# Supplementary note: computed minibinder designs against a Peptidase C39 family protein

The target is a Peptidase C39 family protein from Prevotellaceae; the sequence may be one domain of it.

Target sequence: MRITEIIKKVWERLRRFPCYIQSDMMDSRPAALASMASYYGKRYSLSELRELCSPPGNGVSMQRIEDAARKIGFETQSIKTTIARLCRKNPIPCILLWDNARFVVLYDIRKSLLTGQRYFYISDPSCGRMKVNENEFCLYWCNEDGEGIALLMTPSV

Starting minibinder sequence: MASREEKLRNLEAALEAFREYRRRYGRNAPYPPRKERRELRRKYGEGYAYFASYMPYRGRIRPYRPRPRTDEEFERLLERRIEELRR

Backbone model:
Amino acid sequence: MRITEIIKKVWERLRRFPCYIQSDMMDSRPAALASMASYYGKRYSLSELRELCSPPGNGVSMQRIEDAARKIGFETQSIKTTIARLCRKNPIPCILLWDNARFVVLYDIRKSLLTGQRYFYISDPSCGRMKVNENEFCLYWCNEDGEGIALLMTPSV
Amino acid sequence: MASREEKLRNLEAALEAFREYRRRYGRNAPYPPRKERRELRRKYGEGYAYFASYMPYRGRIRPYRPRPRTDEEFERLLERRIEELRR
Repeated sequence: MRITEIIKKVWERLRRFPCYIQSDMMDSRPAALASMASYYGKRYSLSELRELCSPPGNGVSMQRIEDAARKIGFETQSIKTTIARLCRKNPIPCILLWDNARFVVLYDIRKSLLTGQRYFYISDPSCGRMKVNENEFCLYWCNEDGEGIALLMTPSV
Repeated sequence: MASREEKLRNLEAALEAFREYRRRYGRNAPYPPRKERRELRRKYGEGYAYFASYMPYRGRIRPYRPRPRTDEEFERLLERRIEELRR
């Protein structure tokens, strides 16, 4: 693969990854699902996805977002893991339980060749796409044991 | 589906969480340490989600759509939403 093709592919991913903005500040689940589904070429309105995540409840319930994802044609696996293992598996895109309060999509992990620092690219329903460094990522994603929760989603067929 | 009363309670909790944090740490205090965040979540329940959607990104922008950038804008947003629900 030519270097120009690699650069274009990376740039398109970083620039164009879907980021649906949540209509209710209390519920990031429909927007996170919409972004994941859009990545796989499936289009759903936020209204449809909100209904699939019903009943509304706390915004931290992993079960309801998994149930909704399965209803729209995804197999799901919830994992609890470290940043090091997450980076090795590189299971992008995936949904993360962010700050034990809401859901975002991790869509790329990059390491700077100059500094060796890792950067994590987040599609956040509350504010859009952003890049965070590893310290910020750990602060928002990890619990006291250094592990966070990710929802892996793959199309069923 | 969350009722109007439930949404109102959650917004009031978010405003109270924000004001308590500001009293303890002052304006422009950094995002709380993990222990503090657990305590705020335990005390304020789902109202914490509003606080958590603002605090990590305050002062730093990615583009898309209106969200508060300052503590004052965030407080006004919560106050407006609370007033709208009380009508």

All structures and effects described here are likely but unverified predictions, computed with a structural model rather than measured.

## Helix 2, helix 3 and the loop facing R129

The first design carried three replacements in the binder: R38N in helix 2, Y54W in helix 3, and Y64E in the loop between helices 3 and 4. It came out far ahead of the start in the prediction and became the parent. The start had no pose the model could place reliably, so its contacts cannot be compared. In the new pose, N38 hydrogen-bonded to target N100 and E144, and W54 lay against target M25 and S126. E64 formed a salt bridge with target R129, its side chain hydrogen-bonded to the R129 backbone, and its own backbone hydrogen-bonded with those of C127 and R129. The opposite charges of E64 and R129 probably helped, but the three replacements arrived together and the credit cannot be divided.

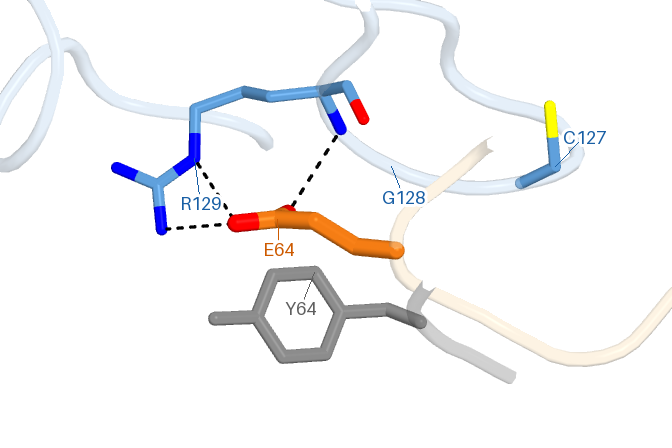
Close-up of Y64E, with the old binder side chain in gray, the new one in orange and target residues C127, G128 and R129 in blue. Each close-up shows one of several predicted models, with close polar atoms joined by dashes; the text follows the consensus of the predictions, so the two can differ.

The next design combined R58S and E64Y, both in that same loop. The modelled interface deteriorated badly, and the parent was kept. S58 still made the backbone hydrogen bond to target Y140 that R58 had made. Y64, by contrast, kept only slight contact with target C127, G128 and R129, and the salt bridge was gone. A likely reason is that tyrosine has no negative charge to offer R129. Elsewhere, Y50 lost its contact with target M25, while L11 and L77 gained contacts with M26 and M25.

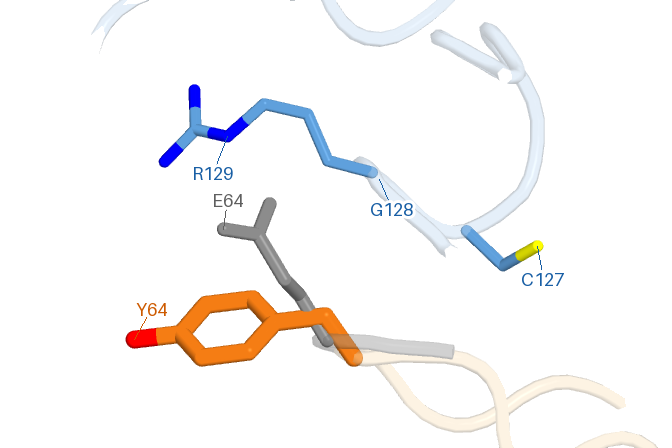
Close-up of E64Y beside target residues C127, G128 and R129.

## Loop positions 61 and 62, and the outer helices

I61D and R62E, neighbors in the same loop, were tried next. Predicted affinity was lower, and the parent stayed in place. I61 had rested against target M130, V132, E136 and Y140, whereas D61 had no steady target contact. R62 had only grazed R129 and M130, and E62 touched neither. An acidic side chain was presumably a poor match for a patch containing M130, V132 and the like-charged E136. W54 also lost M25 and P63 lost M130, although P56 gained contacts with Y140.

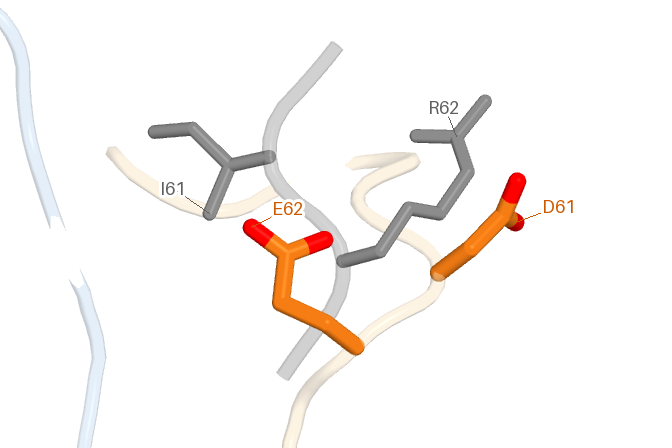
Close-up of I61D and R62E, with no target residue close enough to be drawn.

A17L in helix 1 and N38R in helix 2 made up the following design. It came out ahead in the prediction, and both replacements were carried forward. Position 17 had no steady target contact before or after. N38 had hydrogen-bonded to target N100 and E144; R38 instead lay against E144 and formed a salt bridge with it, a pairing of opposite charges that may have contributed. R41 also gained a salt bridge with target D99. The effect of A17L was not isolated.

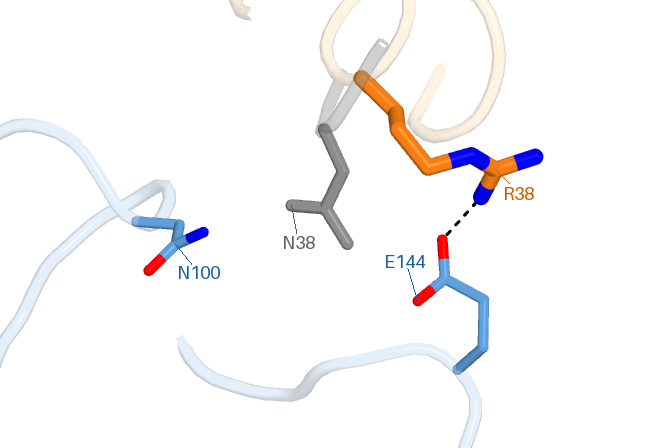
Close-up of N38R beside target residues N100 and E144.

E46Y in helix 3 was then paired with E64Y in the loop. Predicted affinity was much lower, and the parent was retained. In the parent, E46 sat against target G57 and G59 and its side chain hydrogen-bonded to the G59 backbone, while E64 held its salt bridge with R129. The model gave no reliable pose for the new design, so the replacement contacts are unknown. Losing the negative charge opposite R129 is a plausible cause, but E46Y may have contributed too.

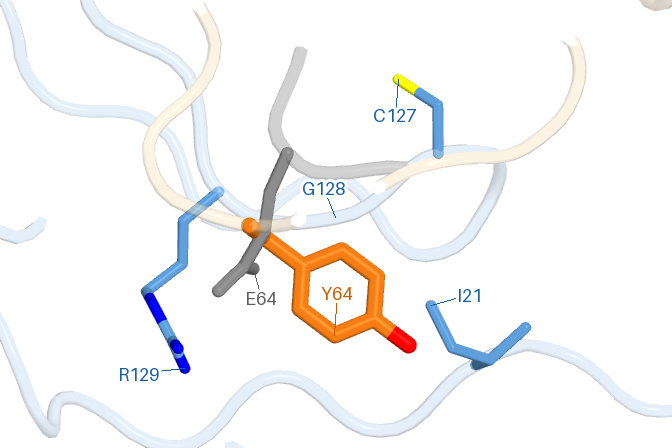
Close-up of E64Y beside target residues I21, C127, G128 and R129.

## Helix 1, helix 4 and the methionine surface

Three replacements followed together: M1L at the start of the chain, E6D in helix 1 and L77W in helix 4. The prediction was essentially level with the parent, which was kept unchanged. M1 had touched target P55, and L1 did not. E6 had only skimmed target G57, and D6 lost even that. L77 had lain against target M25, and W77 did the same; both side chains are hydrophobic, which may be why the contact survived.

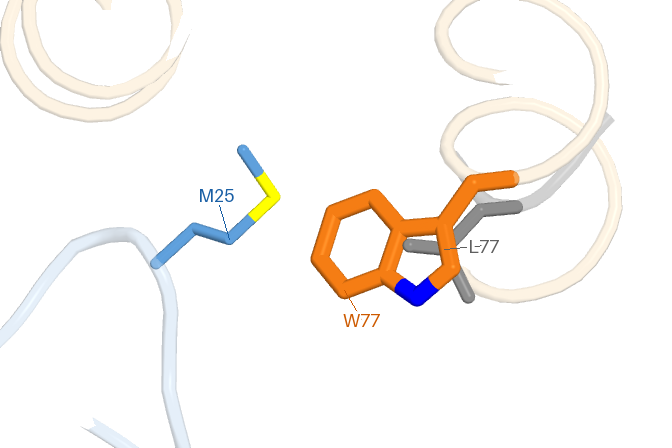
Close-up of L77W beside target residue M25.

The next design joined E6S in helix 1 with P63M and R69V in the loop between helices 3 and 4. It fell far behind the parent in the prediction and was not adopted. P63 had been in contact with target C127, while E6 and R69 had made only slight contact with G57 and M25. With no dependable pose for the new design, the contacts cannot show which replacement did the harm.

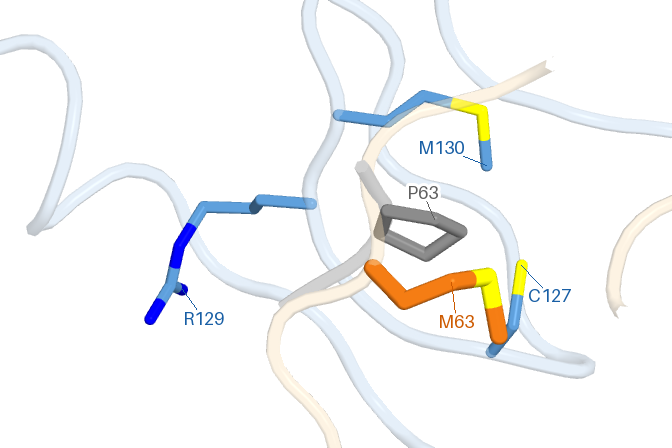
Close-up of P63M beside target residues C127, R129 and M130.

## Arginines near D99 and the C127 strand

R37Y in helix 2 and R65L in the loop came next. The modelled interface deteriorated severely, leaving the parent as it was. R37 had formed a salt bridge with target D99, and its side chain had hydrogen-bonded to the L139 backbone. R65 had lain against target I21 and C127, with a backbone-to-backbone hydrogen bond to C127. The new pose was too uncertain to read. Tyrosine cannot replace the positive charge facing D99, which may explain part of the loss, though R65L was not separated from it.

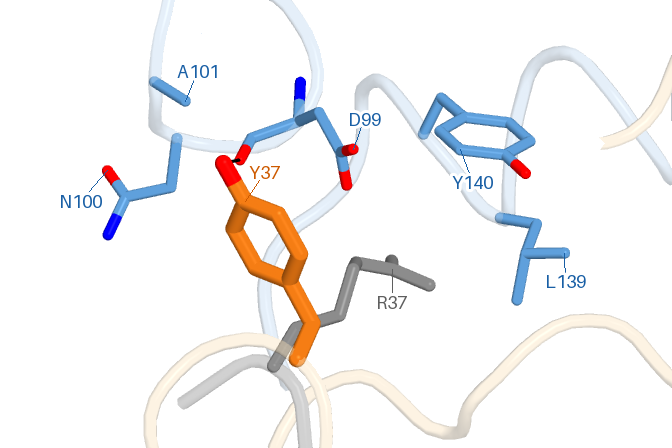
Close-up of R37Y beside target residues D99, N100, A101, L139 and Y140.

L11A in helix 1 and E36A in helix 2 were then introduced together. Predicted affinity was higher, and this design became the new parent. L11 had made no steady target contact, and A11 only grazed target M26. Position 36 touched nothing on the target in either form. Elsewhere, the backbone of R60 gained a hydrogen bond to target E136 and R67 gained contact with C127, while Y57 lost C127. These modest shifts do not clearly explain the gain.

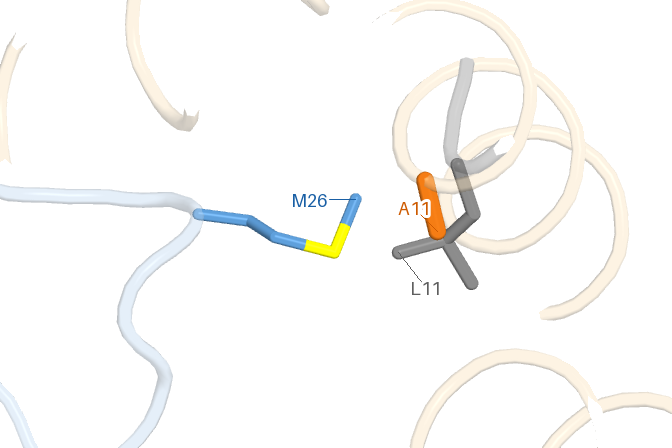
Close-up of L11A beside target residue M26.

## The loop along C127, G128 and R129

R58P and E64L, both in the loop, formed the next design. It came out far behind in the prediction, and the parent was kept. R58 had made a backbone hydrogen bond to target Y140; P58 lost it and kept only slight contact with E136 and Y140. L64 still touched G128 and made a backbone hydrogen bond with C127, but the salt bridge with R129 disappeared. An uncharged leucine could not restore that attraction, a likely part of the cost. The backbone hydrogen bond from R60 to E136 was lost as well.

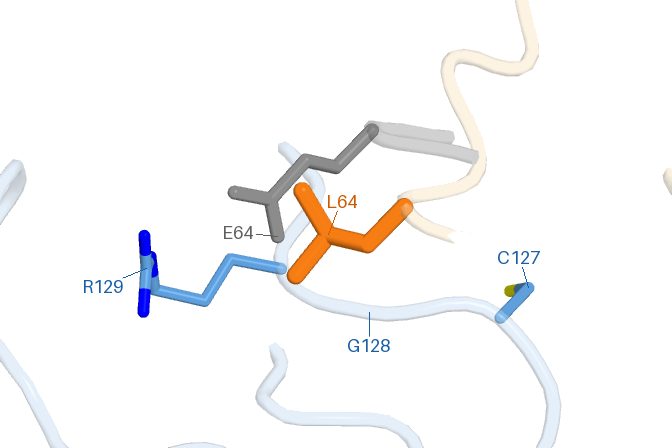
Close-up of E64L beside target residues C127, G128 and R129.

E46N in helix 3 was tried with P63Q in the loop. Predicted affinity dropped sharply, so the parent stood. E46 had no steady target contact in this parent, and N46 only grazed M26. P63 had rested against target C127 and M130; Q63 kept just a faint contact with C127. The whole pose also shifted, with W54 losing M25 and the backbone of R58 losing its hydrogen bond to Y140. Polar glutamine may have suited this spot less well than proline, but the shift blurs the cause.

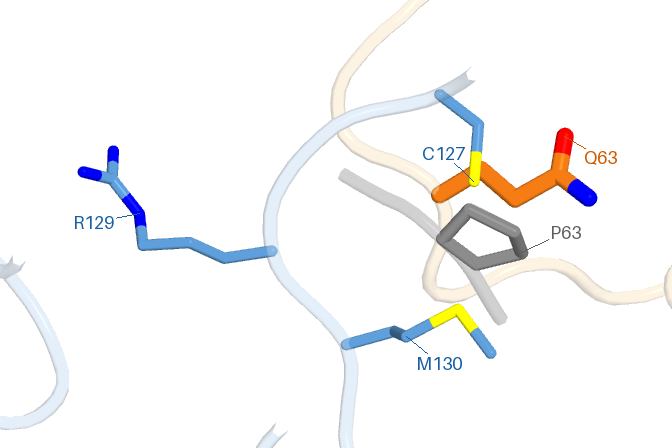
Close-up of P63Q beside target residues C127, R129 and M130.

A36E in helix 2 accompanied E64Y in the loop in the following design. The modelled interface was much worse, and neither replacement was retained. Position 36 had no steady target contact with either residue. Y64 lay against target C19, G128 and R129 and hydrogen-bonded to R129, yet it lacked the salt bridge that E64 had made. That lost charge pairing probably mattered more than the new contacts. The pose shifted too, and W54 again lost M25.

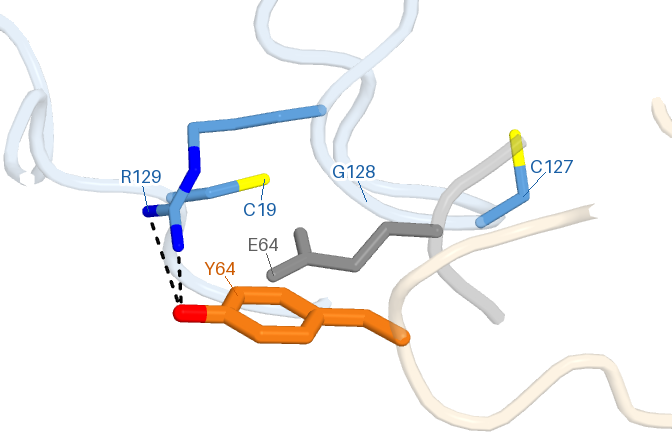
Close-up of E64Y beside target residues C19, C127, G128 and R129.

R38L in helix 2 was combined with R58S and E64R in the loop. The result was far behind the parent in the prediction, and the parent remained. L38 lay against target E144, which R38 had only lightly touched. S58 lost the backbone hydrogen bond to Y140 and merely grazed E136. R64 kept only slight contact with R129, where two positive charges would be expected to repel. The pose moved, and I61 lost V132, so the damage cannot be assigned to one replacement.

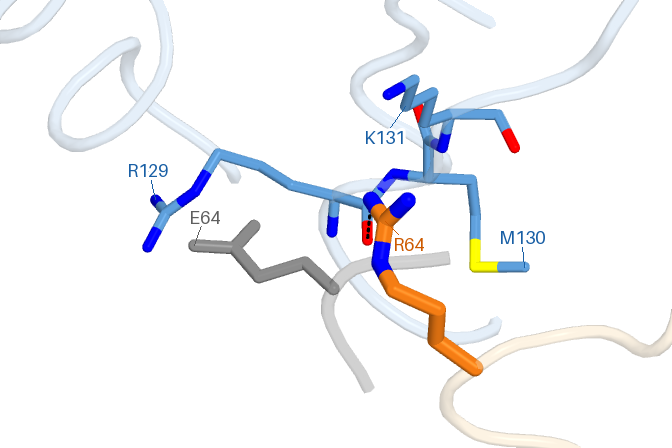
Close-up of E64R beside target residues R129, M130 and K131.

## The patch around I61 and the edge at D99

The next design held I61L in the loop and L77R in helix 4. It was predicted to bind far less well, and the parent was unchanged. L61 still touched target V132, E136 and Y140, losing only M130. Position 77 had no steady target contact before or after. R37 lost its contact with Y140, and the backbone of R58 lost its hydrogen bond to the same residue. These changes do not fully explain so large a drop.

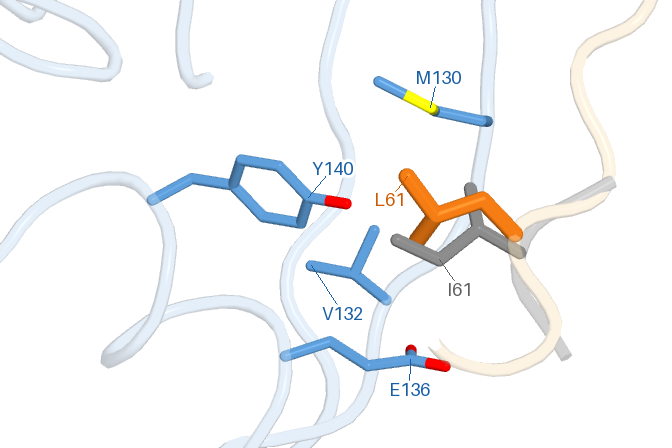
Close-up of I61L beside target residues M130, V132, E136 and Y140.

R41K in helix 2 and R65A in the loop followed. Computed affinity was much lower, and the parent was kept. R41 had formed a salt bridge with target D99, hydrogen-bonded to the D99 backbone through its side chain, and touched N100. K41 hydrogen-bonded only to the N100 backbone. A65 kept the backbone hydrogen bond and contact with C127 but lost I21, perhaps because its side chain is so much smaller. Backbone hydrogen bonds from R58 and R60 to the target also disappeared.

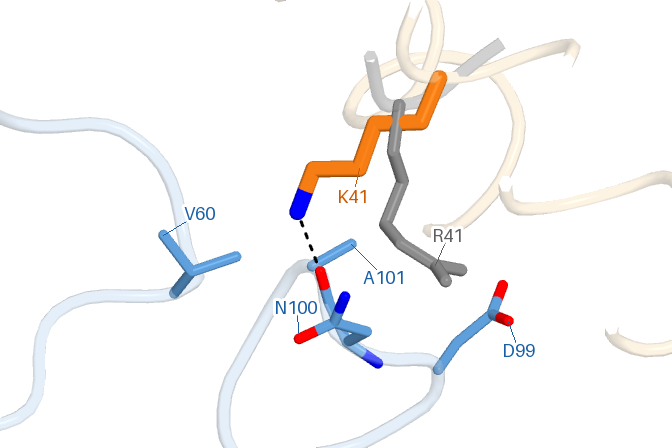
Close-up of R41K beside target residues V60, D99, N100 and A101.

P63Q in the loop was paired with R81H in helix 4. In the prediction this design trailed the parent by a wide margin and was set aside. Q63 still touched target C127 but lost M130. R81 had formed a salt bridge with target D24, whereas H81 lay against M25 instead. Histidine usually carries less positive charge than arginine, which may account for the lost pairing. The contribution of each replacement remains unresolved.

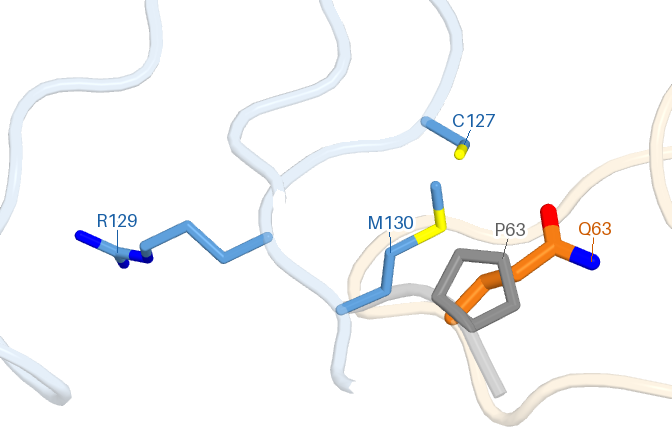
Close-up of P63Q beside target residues C127, R129 and M130.

Three replacements came together next: Y50I in helix 3, with R58Y and I61N in the loop. The modelled interface deteriorated greatly, and the parent was retained. I50 touched target M25 and M26 just as Y50 had. Y58 had no steady target contact, so the backbone hydrogen bond to Y140 was lost. N61 only skimmed M130, K131, V132, E136 and Y140, and its polar side chain was probably a weaker match for the hydrophobic members of that patch. Y57 also lost its hydrogen bond to W98.

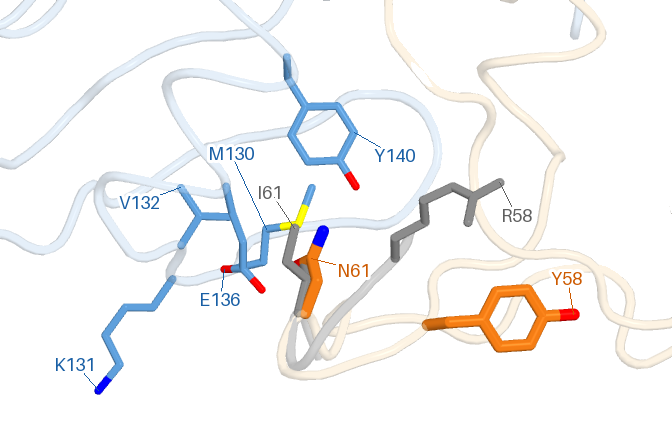
Close-up of I61N and R58Y beside target residues M130, K131, V132, E136 and Y140.

I61A and R65G, both in the loop, made up another design. It came out behind in the prediction, and the parent was not replaced. A61 made a backbone hydrogen bond to target E136 but lost the broad side-chain contact of I61 with M130, V132, E136 and Y140. G65 kept the backbone hydrogen bond with C127 but no longer lay against I21 or C127. The loss of side-chain bulk at both positions is a reasonable explanation, though their shares are unknown.

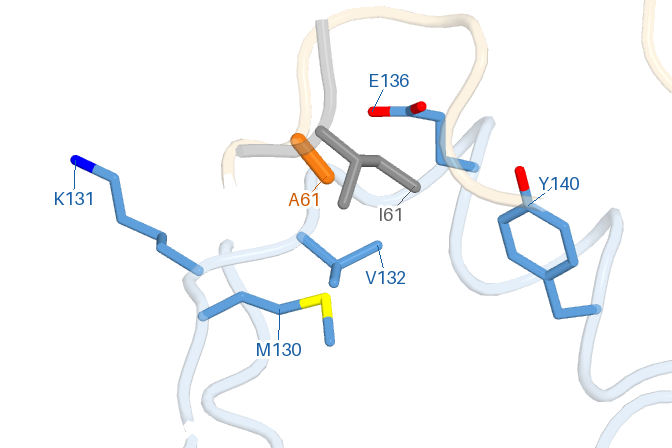
Close-up of I61A beside target residues M130, K131, V132, E136 and Y140.

## The best design

The overall best was the parent that gained L11A and E36A, built on the earlier A17L, N38R, Y54W and Y64E. Position 38 had thus returned to the arginine of the start. The design was predicted to be far better than the start, with a confidently modelled interface.

Best binder sequence: MASREEKLRNAEAALELFREYRRRYGRNAPYPPRKARRELRRKYGEGYAYFASWMPYRGRIRPERPRPRTDEEFERLLERRIEELRR

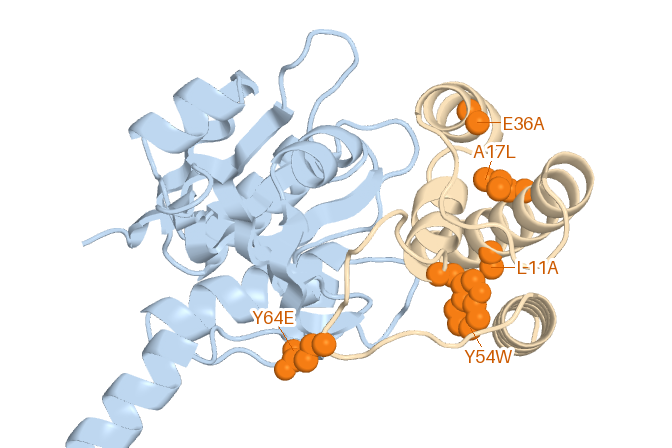
The whole final complex, with the target in pale blue, the binder in pale orange and the side chains that differ from the start as orange spheres.

## What this target wants from a binder

The predictions favored a negatively charged side chain at binder position 64, facing target R129. Tyrosine, leucine and arginine there all belonged to designs that fell far behind, though always alongside other replacements. Nearby, position 61 favored isoleucine against M130, V132, E136 and Y140: aspartate, asparagine, alanine and even leucine all appeared in weaker designs. Proline at 63 and arginine at 65 were likewise never improved upon, so polar or flexible substitutes at 63 and smaller or uncharged ones at 65 look risky.

Arginines at 37 and 41 suited target D99, and arginine at 81 suited D24; the predictions advise against giving up these charges, although each was tested only in combination. Arginine at 38, near E144, was part of an improvement. At position 58, the backbone hydrogen bond to Y140 seems worth preserving, but serine kept it once in a design that still lost heavily.

Aromatic W54 and Y50 met the methionine surface around M25, though neither was tested alone. Positions 11, 17 and 36 had little or no direct contact and appeared more open to change. Overall, the predictions favor matched charges at the acidic and basic points, a snug hydrophobic side chain at 61, and caution with any replacement in the loop from 58 to 65.